# Designing a minibinder against a Sphingomonadaceae NAD-binding protein

The target was an NAD-binding protein from Sphingomonadaceae, possibly a single domain of it, and the binder was a helical miniprotein of 75 residues.

Target sequence: MIGGAQGNLRNHVVLAGCAPVGRLVGKVLKASGVPYIAIERDVDRLRIAQREGHPVIFGDAARYGVLEAAGVEDAGVVVCLLNSEARLEELVRHVRQLNPAVPVLVSTRDDRGLRPLVKAGATHIFPESQAAGLGLAAQTFIALGVPPAEALARVRAIRVRLNPELRALRPV

Starting design: SEDEEEDGGLSPEERFLRHLMEMVKYIKLRQEMMDLAEAGELTEEKFQKLASKLSRKIFRKGFKALYERLMKAMQ

The two are predicted to dock like this:
Amino acid sequence: MIGGAQGNLRNHVVLAGCAPVGRLVGKVLKASGVPYIAIERDVDRLRIAQREGHPVIFGDAARYGVLEAAGVEDAGVVVCLLNSEARLEELVRHVRQLNPAVPVLVSTRDDRGLRPLVKAGATHIFPESQAAGLGLAAQTFIALGVPPAEALARVRAIRVRLNPELRALRPV
Amino acid sequence: SEDEEEDGGLSPEERFLRHLMEMVKYIKLRQEMMDLAEAGELTEEKFQKLASKLSRKIFRKGFKALYERLMKAMQ
Repeated sequence: MIGGAQGNLRNHVVLAGCAPVGRLVGKVLKASGVPYIAIERDVDRLRIAQREGHPVIFGDAARYGVLEAAGVEDAGVVVCLLNSEARLEELVRHVRQLNPAVPVLVSTRDDRGLRPLVKAGATHIFPESQAAGLGLAAQTFIALGVPPAEALARVRAIRVRLNPELRALRPV
Repeated sequence: SEDEEEDGGLSPEERFLRHLMEMVKYIKLRQEMMDLAEAGELTEEKFQKLASKLSRKIFRKGFKALYERLMKAMQ
């Protein structure tokens, strides 16, 4: 087990942020046998992650030295789950300094500021807050009597108008 | 047309989970290719066979980049 390819963190997933979404990602990775390391700066979230058995570094994932300690240079994927647009942009920029080719997947709660993440080198962006907001909008339309198929079409049309940058980042 | 059309009916949580499972698959395929390279058995044919199992463009690009790095190191 320990003496093999996992003795040094290589081809692992770096989880930048270990809030509830990050812990879900960690649980799936652990169940799948994929090596990973999480980074969390919030002491309470760190304690929860440690209690749940996640390998985690205490630190600010936006800082170069913390990313270096997490082994980003040899990582297979970096998943960025920070809740601050400024920290996300800084994180992505530092990841690219350490590893020009690694896929960087960003989950953001705000669809604003997506262009700086693309410039910094993000590979894929999941606009989680926008998706949740669009889901609520669809349910509101349905509650107001809009037929479900029409409600979904309205929400899809709004999504396309609001996110020309997302079309560029997600080519399909 | 491939990934986005399949995702169109999924909730945000379902789309996230689907991407997560494809990330897991990608990491495992990377390890398989690295093992082949270490054994001196990595060929273009084997690379293409492994790469064909990846459905997302971002992972296929990362996979190709790793392949090129491994083949250069084997020269």

The starting design laid its first helix across a largely nonpolar surface. Binder residues Phe16, Leu20, Met23, Val24, Tyr26 and Ile27 covered a patch rich in target valines, while His19 met the target's His124 and Phe126. Farther along, the binder's Arg30, Gln31 and the backbone of Ile27 hydrogen-bonded to target Asn11. The third helix contributed Ile58 and Phe59.

All structures and outcomes here were computed, with a predicted interface score rather than an experiment deciding each comparison. Each variant changed the binder and was compared with the working design, the best so far.

## 1. Val24Gly

The binder's Val24 packed against target Ser32 and Val34. With glycine there, the variant scored far below the starting design, and no reliable binding arrangement was predicted. Glycine has no side chain to pack and favors helices poorly, so both contact and helix stability may have suffered.

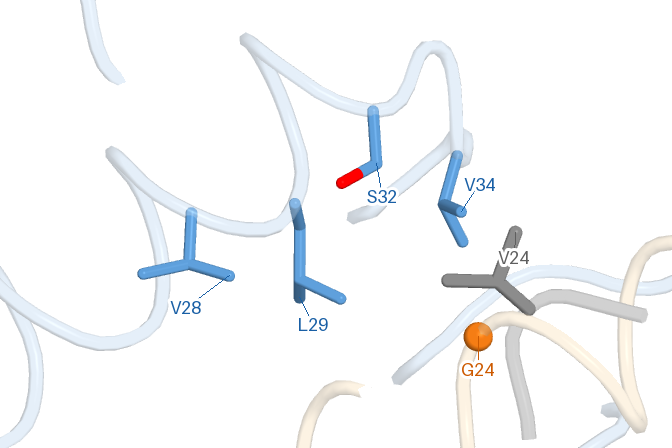
Val24Gly beside target Val28, Leu29, Ser32 and Val34, with the old side chain gray, the new one orange and target residues blue. Only one of the repeated predictions is pictured each time, with dashes for its possible hydrogen bonds; only those that persist from model to model count as bonds in the text.

## 2. Gly9Asp + Ile27Met + Ile58Glu

Gly9, in a binder loop, had no consistent target contact. Ile27 packed against the target's Asn11, Val13, Val34, Gly76 and Val77, and Ile58 against its Thr123 and His124. The combination was superior by the score and became the working design.

The binder shifted. Met27 kept isoleucine's contacts and added target His12, Glu58 retained only target Thr123, and Asp9 found no steady partner. Binder Val24 lost touch with target Val34. Methionine's longer, flexible chain may have fitted well, but no single change could be credited.

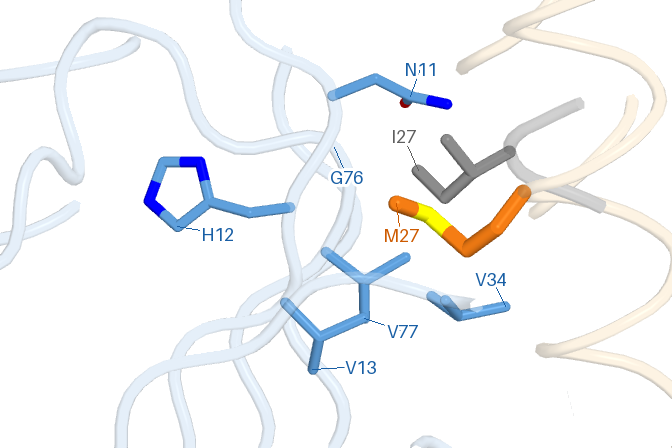
Ile27Met among target Asn11, His12, Val13, Val34, Gly76 and Val77.

## 3. Met27Leu

Met27 spanned the target's Asn11, His12, Val13, Val34, Gly76 and Val77. Leucine put the variant far below the working design. It kept the backbone hydrogen bond to target Asn11 but packed only on Gly76 and Val77, and binder Lys28 stopped packing on target Ser32. Since all three residues tried here were hydrophobic, shape probably mattered: leucine branches at a different carbon from isoleucine and lacks methionine's reach.

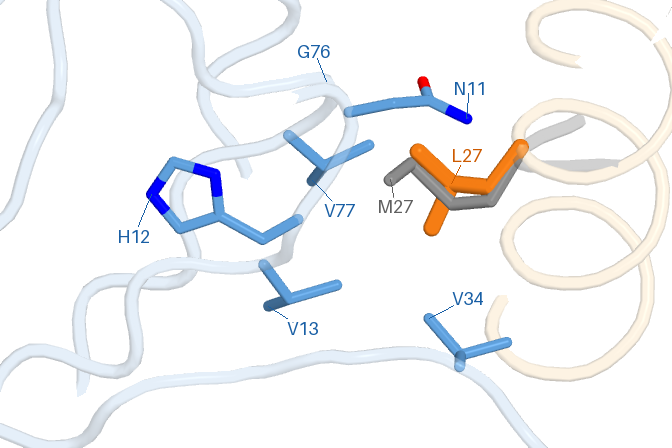
Met27Leu with target Asn11, His12, Val13, Val34, Gly76 and Val77.

## 4. Lys28Arg + Arg30Ile + Leu70Thr

Lys28 packed on target Ser32 and hydrogen-bonded to its backbone. Arg30 bonded to target Asn11 and lay against Gly76, while Leu70 had no regular contact. By the score, this variant was greatly inferior.

Arg28 preserved the hydrogen bond without the packing, and Thr70 stayed off the interface. Ile30 merely rested against target Asn11, which also lost its bonds to binder Met27 and Gln31. The collapse of this network was a plausible cause, although the three changes were not separated.

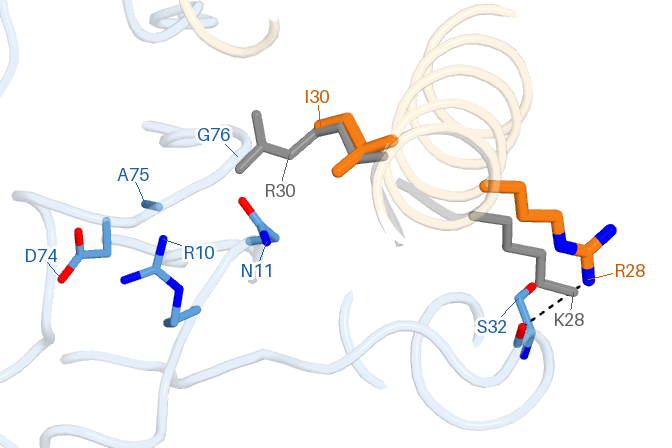
Arg30Ile and Lys28Arg near target Asn11, Ser32 and Gly76.

## 5. Met27His

Met27 filled the site running from target Asn11 to Val34 and Val77. The histidine variant fell far below the working design, and the model could not place it with confidence. A rigid, polar ring was probably a poor match for a site lined with valines.

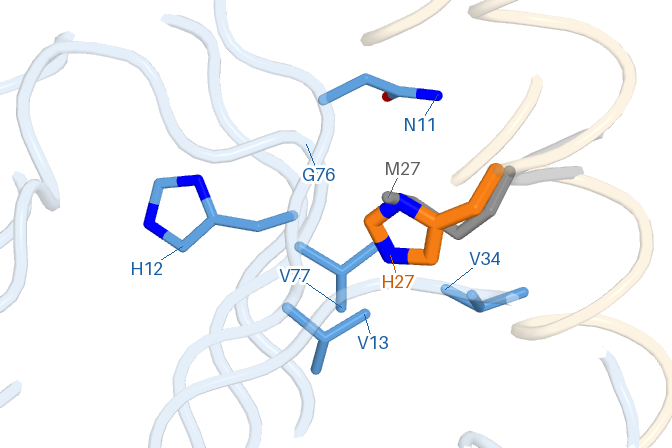
Met27His, overlaid on the earlier design's pose, with target Asn11, Val13, Val34 and Val77.

## 6. Arg30Ile

Arg30, which bonded to target Asn11 and packed on Gly76, was now changed alone. The score dropped far below the working design's. The binder adopted a different pose, with Ile30 against target Ile57 and Phe58. This change was thus sufficient for a large loss, perhaps because isoleucine's side chain cannot form the hydrogen bond that helped locate the helix.

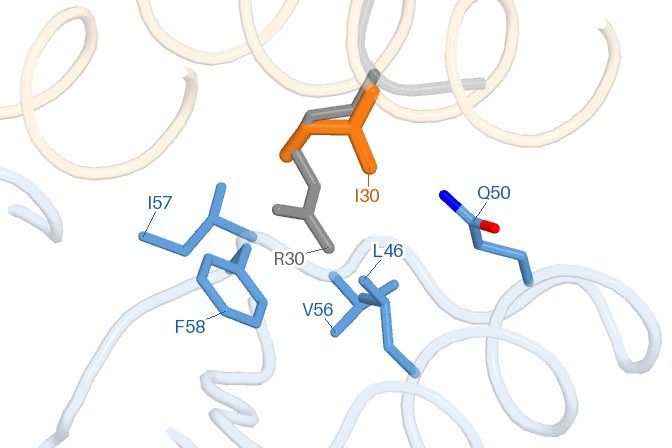
Arg30Ile with target Val56, Ile57 and Phe58, the old binder overlaid on the new pose.

## 7. Arg30Phe

Phenylalanine next replaced the arginine that met target Asn11 and Gly76. It proved far inferior by the score, and no dependable pose emerged. The ring offered bulk but no hydrogen-bond donor, which likely suited this polar edge poorly.

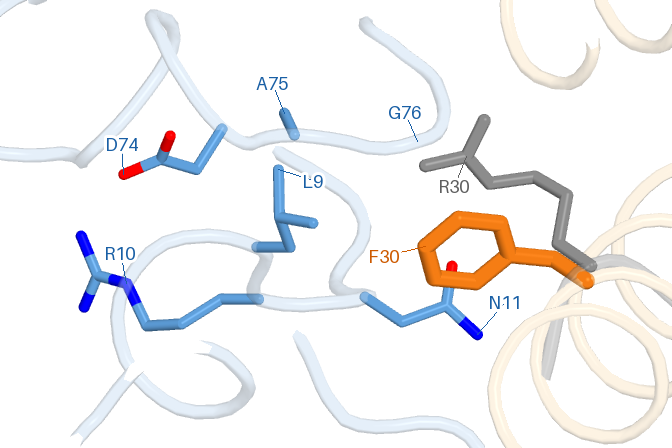
Arg30Phe, laid onto the earlier design's pose, near target Asn11, Asp74 and Gly76.

## 8. Arg30Lys + Asp35Arg + Glu58Asp

Arg30 engaged target Asn11 and Gly76, Asp35 grazed target Gln6, and Glu58 packed on target Thr123. Changing all three gave a variant that scored far below the working design and had no trustworthy placement. Lysine retains arginine's charge without its broad hydrogen-bonding group, but either of the other changes could also have caused the loss.

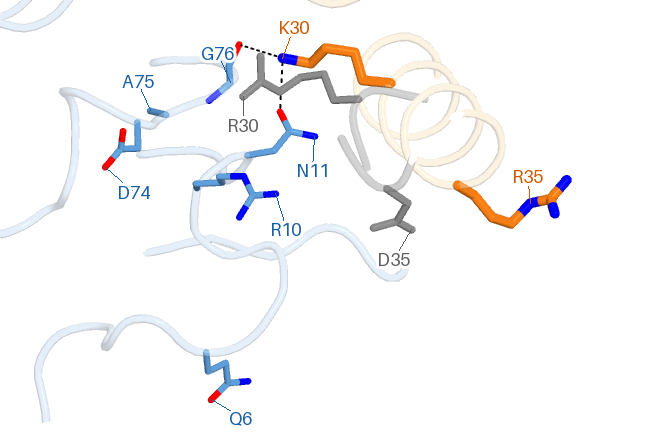
Arg30Lys and Asp35Arg near target Gln6, Arg10, Asn11 and Gly76.

## 9. Arg15Trp + Leu20Tyr + Arg30Met

In the working design, Arg15 had no stable contact, Leu20 packed on target Val28, and Arg30 met target Asn11 and Gly76. The score placed this variant far lower.

The binder sat differently: Trp15 brushed target Glu73 and Asp74, Tyr20 met target Leu9, and Met30 lay on target Ile57 and Phe58. The resemblance to variant 6 suggested a role for losing Arg30, without clearing the two aromatic changes.

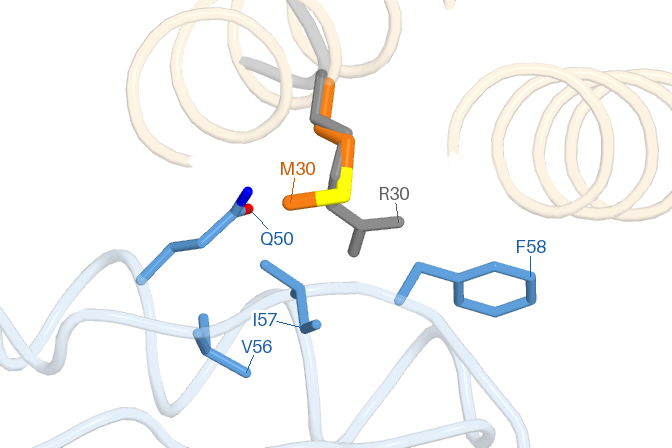
Arg30Met beside target Val56, Ile57 and Phe58, with the old binder laid onto the new pose.

## 10. Glu38Leu

Glu38, on the first helix, made only glancing contact with target Gln6. The leucine variant scored about level with the working design and was not adopted. Leu38 did pack against that glutamine, but a nonpolar contact at this polar margin apparently added little.

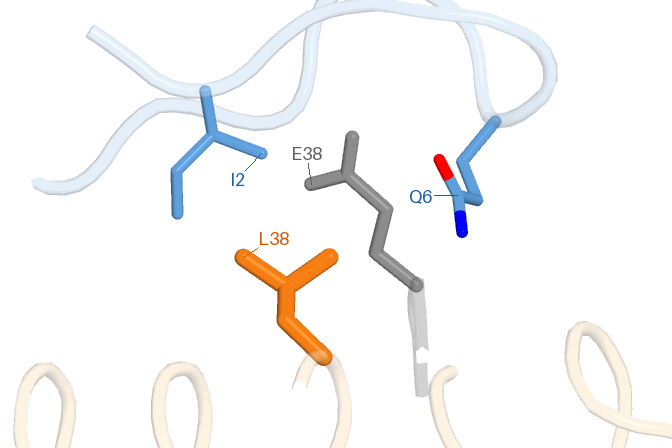
Glu38Leu near target Ile2 and Gln6.

## 11. Met23Gln

Met23 nestled among target Val13, Leu29, Val77 and Val79. With glutamine, the variant was far inferior by the score, and its position on the target was uncertain. Glutamine is similar in length, but its amide needs hydrogen-bond partners that these nonpolar side chains could not supply, a likely reason for the loss.

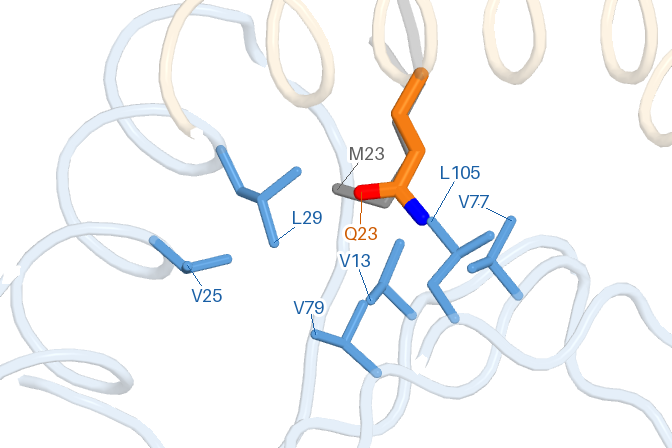
Met23Gln, superimposed on the earlier design's pose, among target Val13, Leu29, Val77 and Val79.

## 12. Leu70Ile

Leu70, on the third helix, had no persistent contact with the target. Isoleucine left the score essentially unchanged, and the working design stood. The new residue also stayed off the interface, so a conservative swap probably had little to affect.

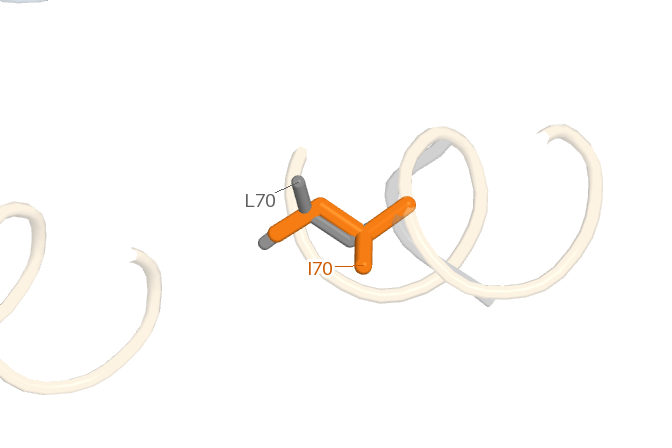
Leu70Ile, with the old binder laid onto the new pose and no target residue near enough to draw.

## 13. Met23Pro

Met23 occupied the hydrophobic patch of target Val13, Leu29, Val77 and Val79. The proline variant scored below the working design, though by less than glutamine had.

The binder shifted, and Pro23 packed only on target Leu105. Binder Phe16 lost target Val25 and Phe126, and binder His19 lost target His124. Proline is nonpolar but short and tends to distort helices, which could explain why the disturbance spread.

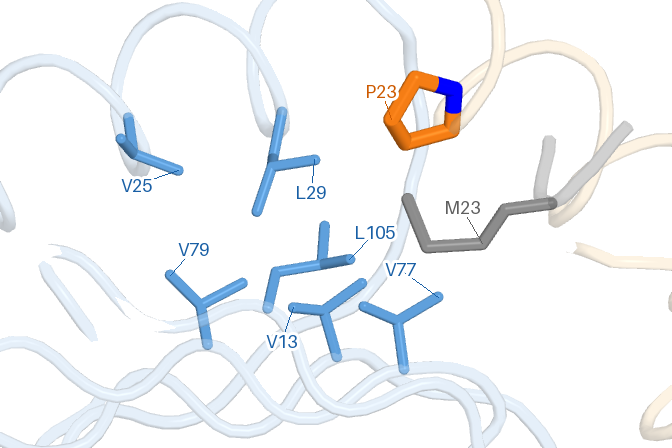
Met23Pro with target Val13, Leu29, Val77, Val79 and Leu105.

## 14. Glu38Asp

Glu38 only skimmed target Gln6. Shortened to aspartate, it gave a variant that scored above the working design and replaced it. Asp38 formed a salt bridge with target Arg10. Because glutamate has the same charge and leucine had made no difference, the gain probably came from where the shorter chain placed its carboxylate.

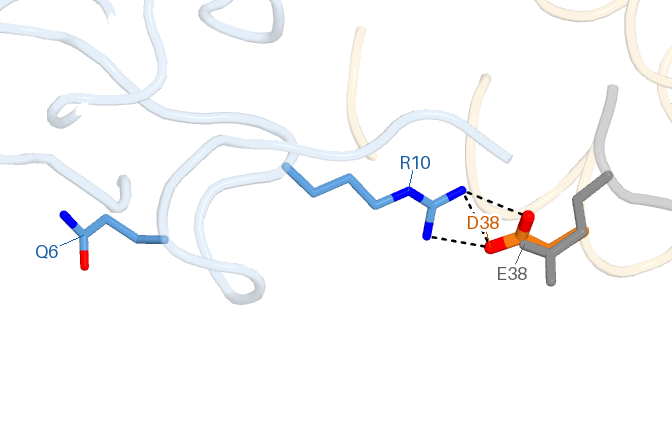
Glu38Asp near target Gln6 and Arg10.

## 15. Arg30Asn

Arg30 still hydrogen-bonded to target Asn11 and packed on Gly76. Asparagine was inferior by the score, a plain loss but a milder one than earlier changes here.

Asn30 kept a bond to target Asn11 and packed against it instead of Gly76. Binder Tyr26 gained a bond to the backbone of target Gly76, while binder Gln31 lost its bond to Asn11. A short amide seemed to supply only part of what arginine's length and polar tip provided.

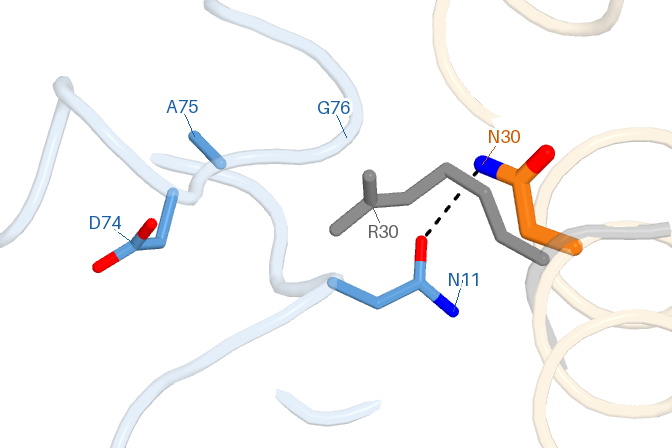
Arg30Asn beside target Asn11, Asp74, Ala75 and Gly76.

## 16. Gln31Asp

Gln31 formed another of the hydrogen bonds to target Asn11. Aspartate sent the score far below the working design's, and no convincing pose was found. Shorter, charged and unable to donate a side-chain hydrogen bond, it probably could not take glutamine's place in the network.

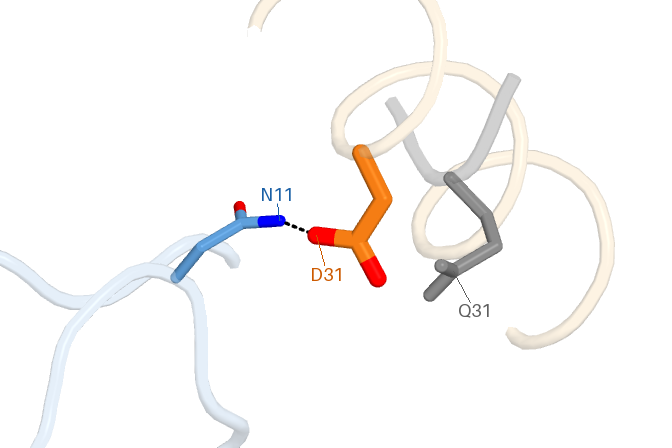
Gln31Asp with target Asn11.

## 17. His19Tyr

His19 packed against target Leu105, His124 and Phe126. The tyrosine variant was superior by the score and was carried forward.

Tyr19 touched target Leu105 and His124 but no longer Phe126. Binder Glu58 gained contact with target Pro103, and binder Met27 lost target Val77. A larger ring may have covered the surface better, but the contacts alone did not explain the gain.

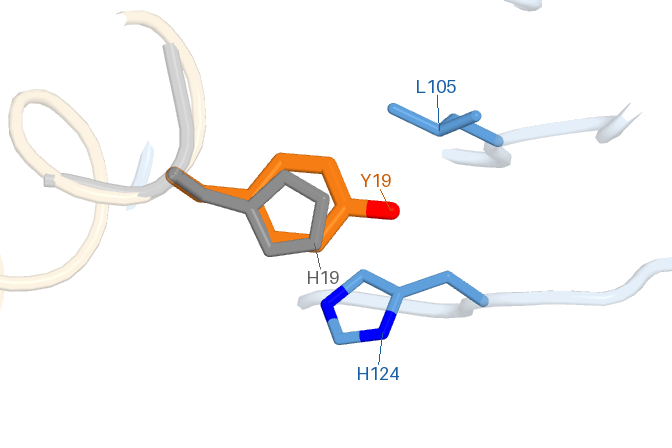
His19Tyr against target Leu105 and His124, with the old binder overlaid on the new pose.

## 18. Leu20Tyr

Leu20 rested on target Val25 and Val28. Tyrosine, now tested alone, scored far below the working design and left the binder without a reliable placement. Its long ring and polar hydroxyl probably did not fit a spot suited to a compact aliphatic side chain.

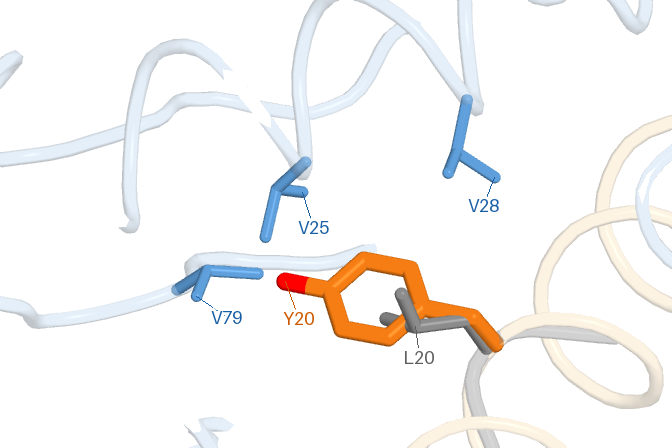
Leu20Tyr, laid onto the earlier design's pose, near target Val25, Val28 and Val79.

## The final design

The best design came from variant 17 and carried Gly9Asp + His19Tyr + Ile27Met + Glu38Asp + Ile58Glu. It scored far above the start, with a confidently predicted interface.

Final sequence: SEDEEEDGDLSPEERFLRYLMEMVKYMKLRQEMMDLADAGELTEEKFQKLASKLSRKEFRKGFKALYERLMKAMQ

In this model, binder Asp9 and Glu14 formed salt bridges with target Arg156 and Arg159, respectively, and binder Arg69 paired with target Asp74. Binder Leu17 packed on target Leu134, Ala151 and Leu152. The bridge from Asp38 to target Arg10 was not among the final contacts, so its role remained uncertain.

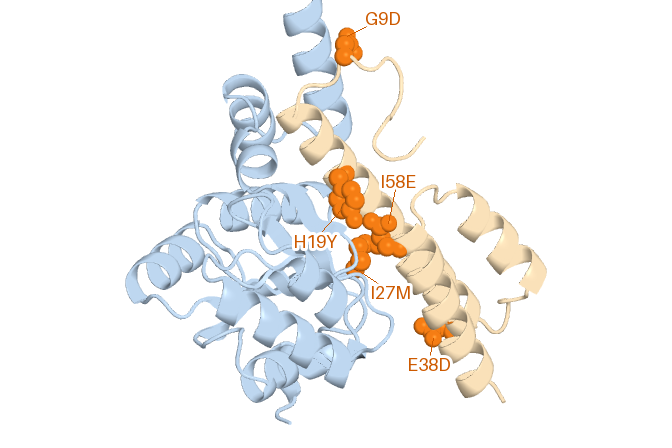
The final complex, with the target pale blue, the binder pale orange and side chains differing from the start as orange spheres.

## What this target wants

The predictions favored an intact helix with well-fitted nonpolar side chains along the target's valine-rich surface: leucine at binder position 20, methionine at 23, valine at 24 and methionine at 27, although the gain with Met27 was never isolated. Tyrosine was preferred to histidine at 19. Binder Phe16, Tyr26 and Phe59 also packed on the target, but were not varied.

At the polar edge, the predictions favored Arg30 and Gln31, which joined the backbone of residue 27 in bonding to target Asn11. Aspartate was the best residue tried at 38, near target Arg10.

They disfavored glycine or proline in the contact face, polar residues at 23 or 27, leucine at 27, tyrosine at 20, aspartate at 31 and every replacement tried for Arg30. Hydrophobic side chains were useful where their shape matched the target, but they did not stand in for the hydrogen bonds around its Asn11.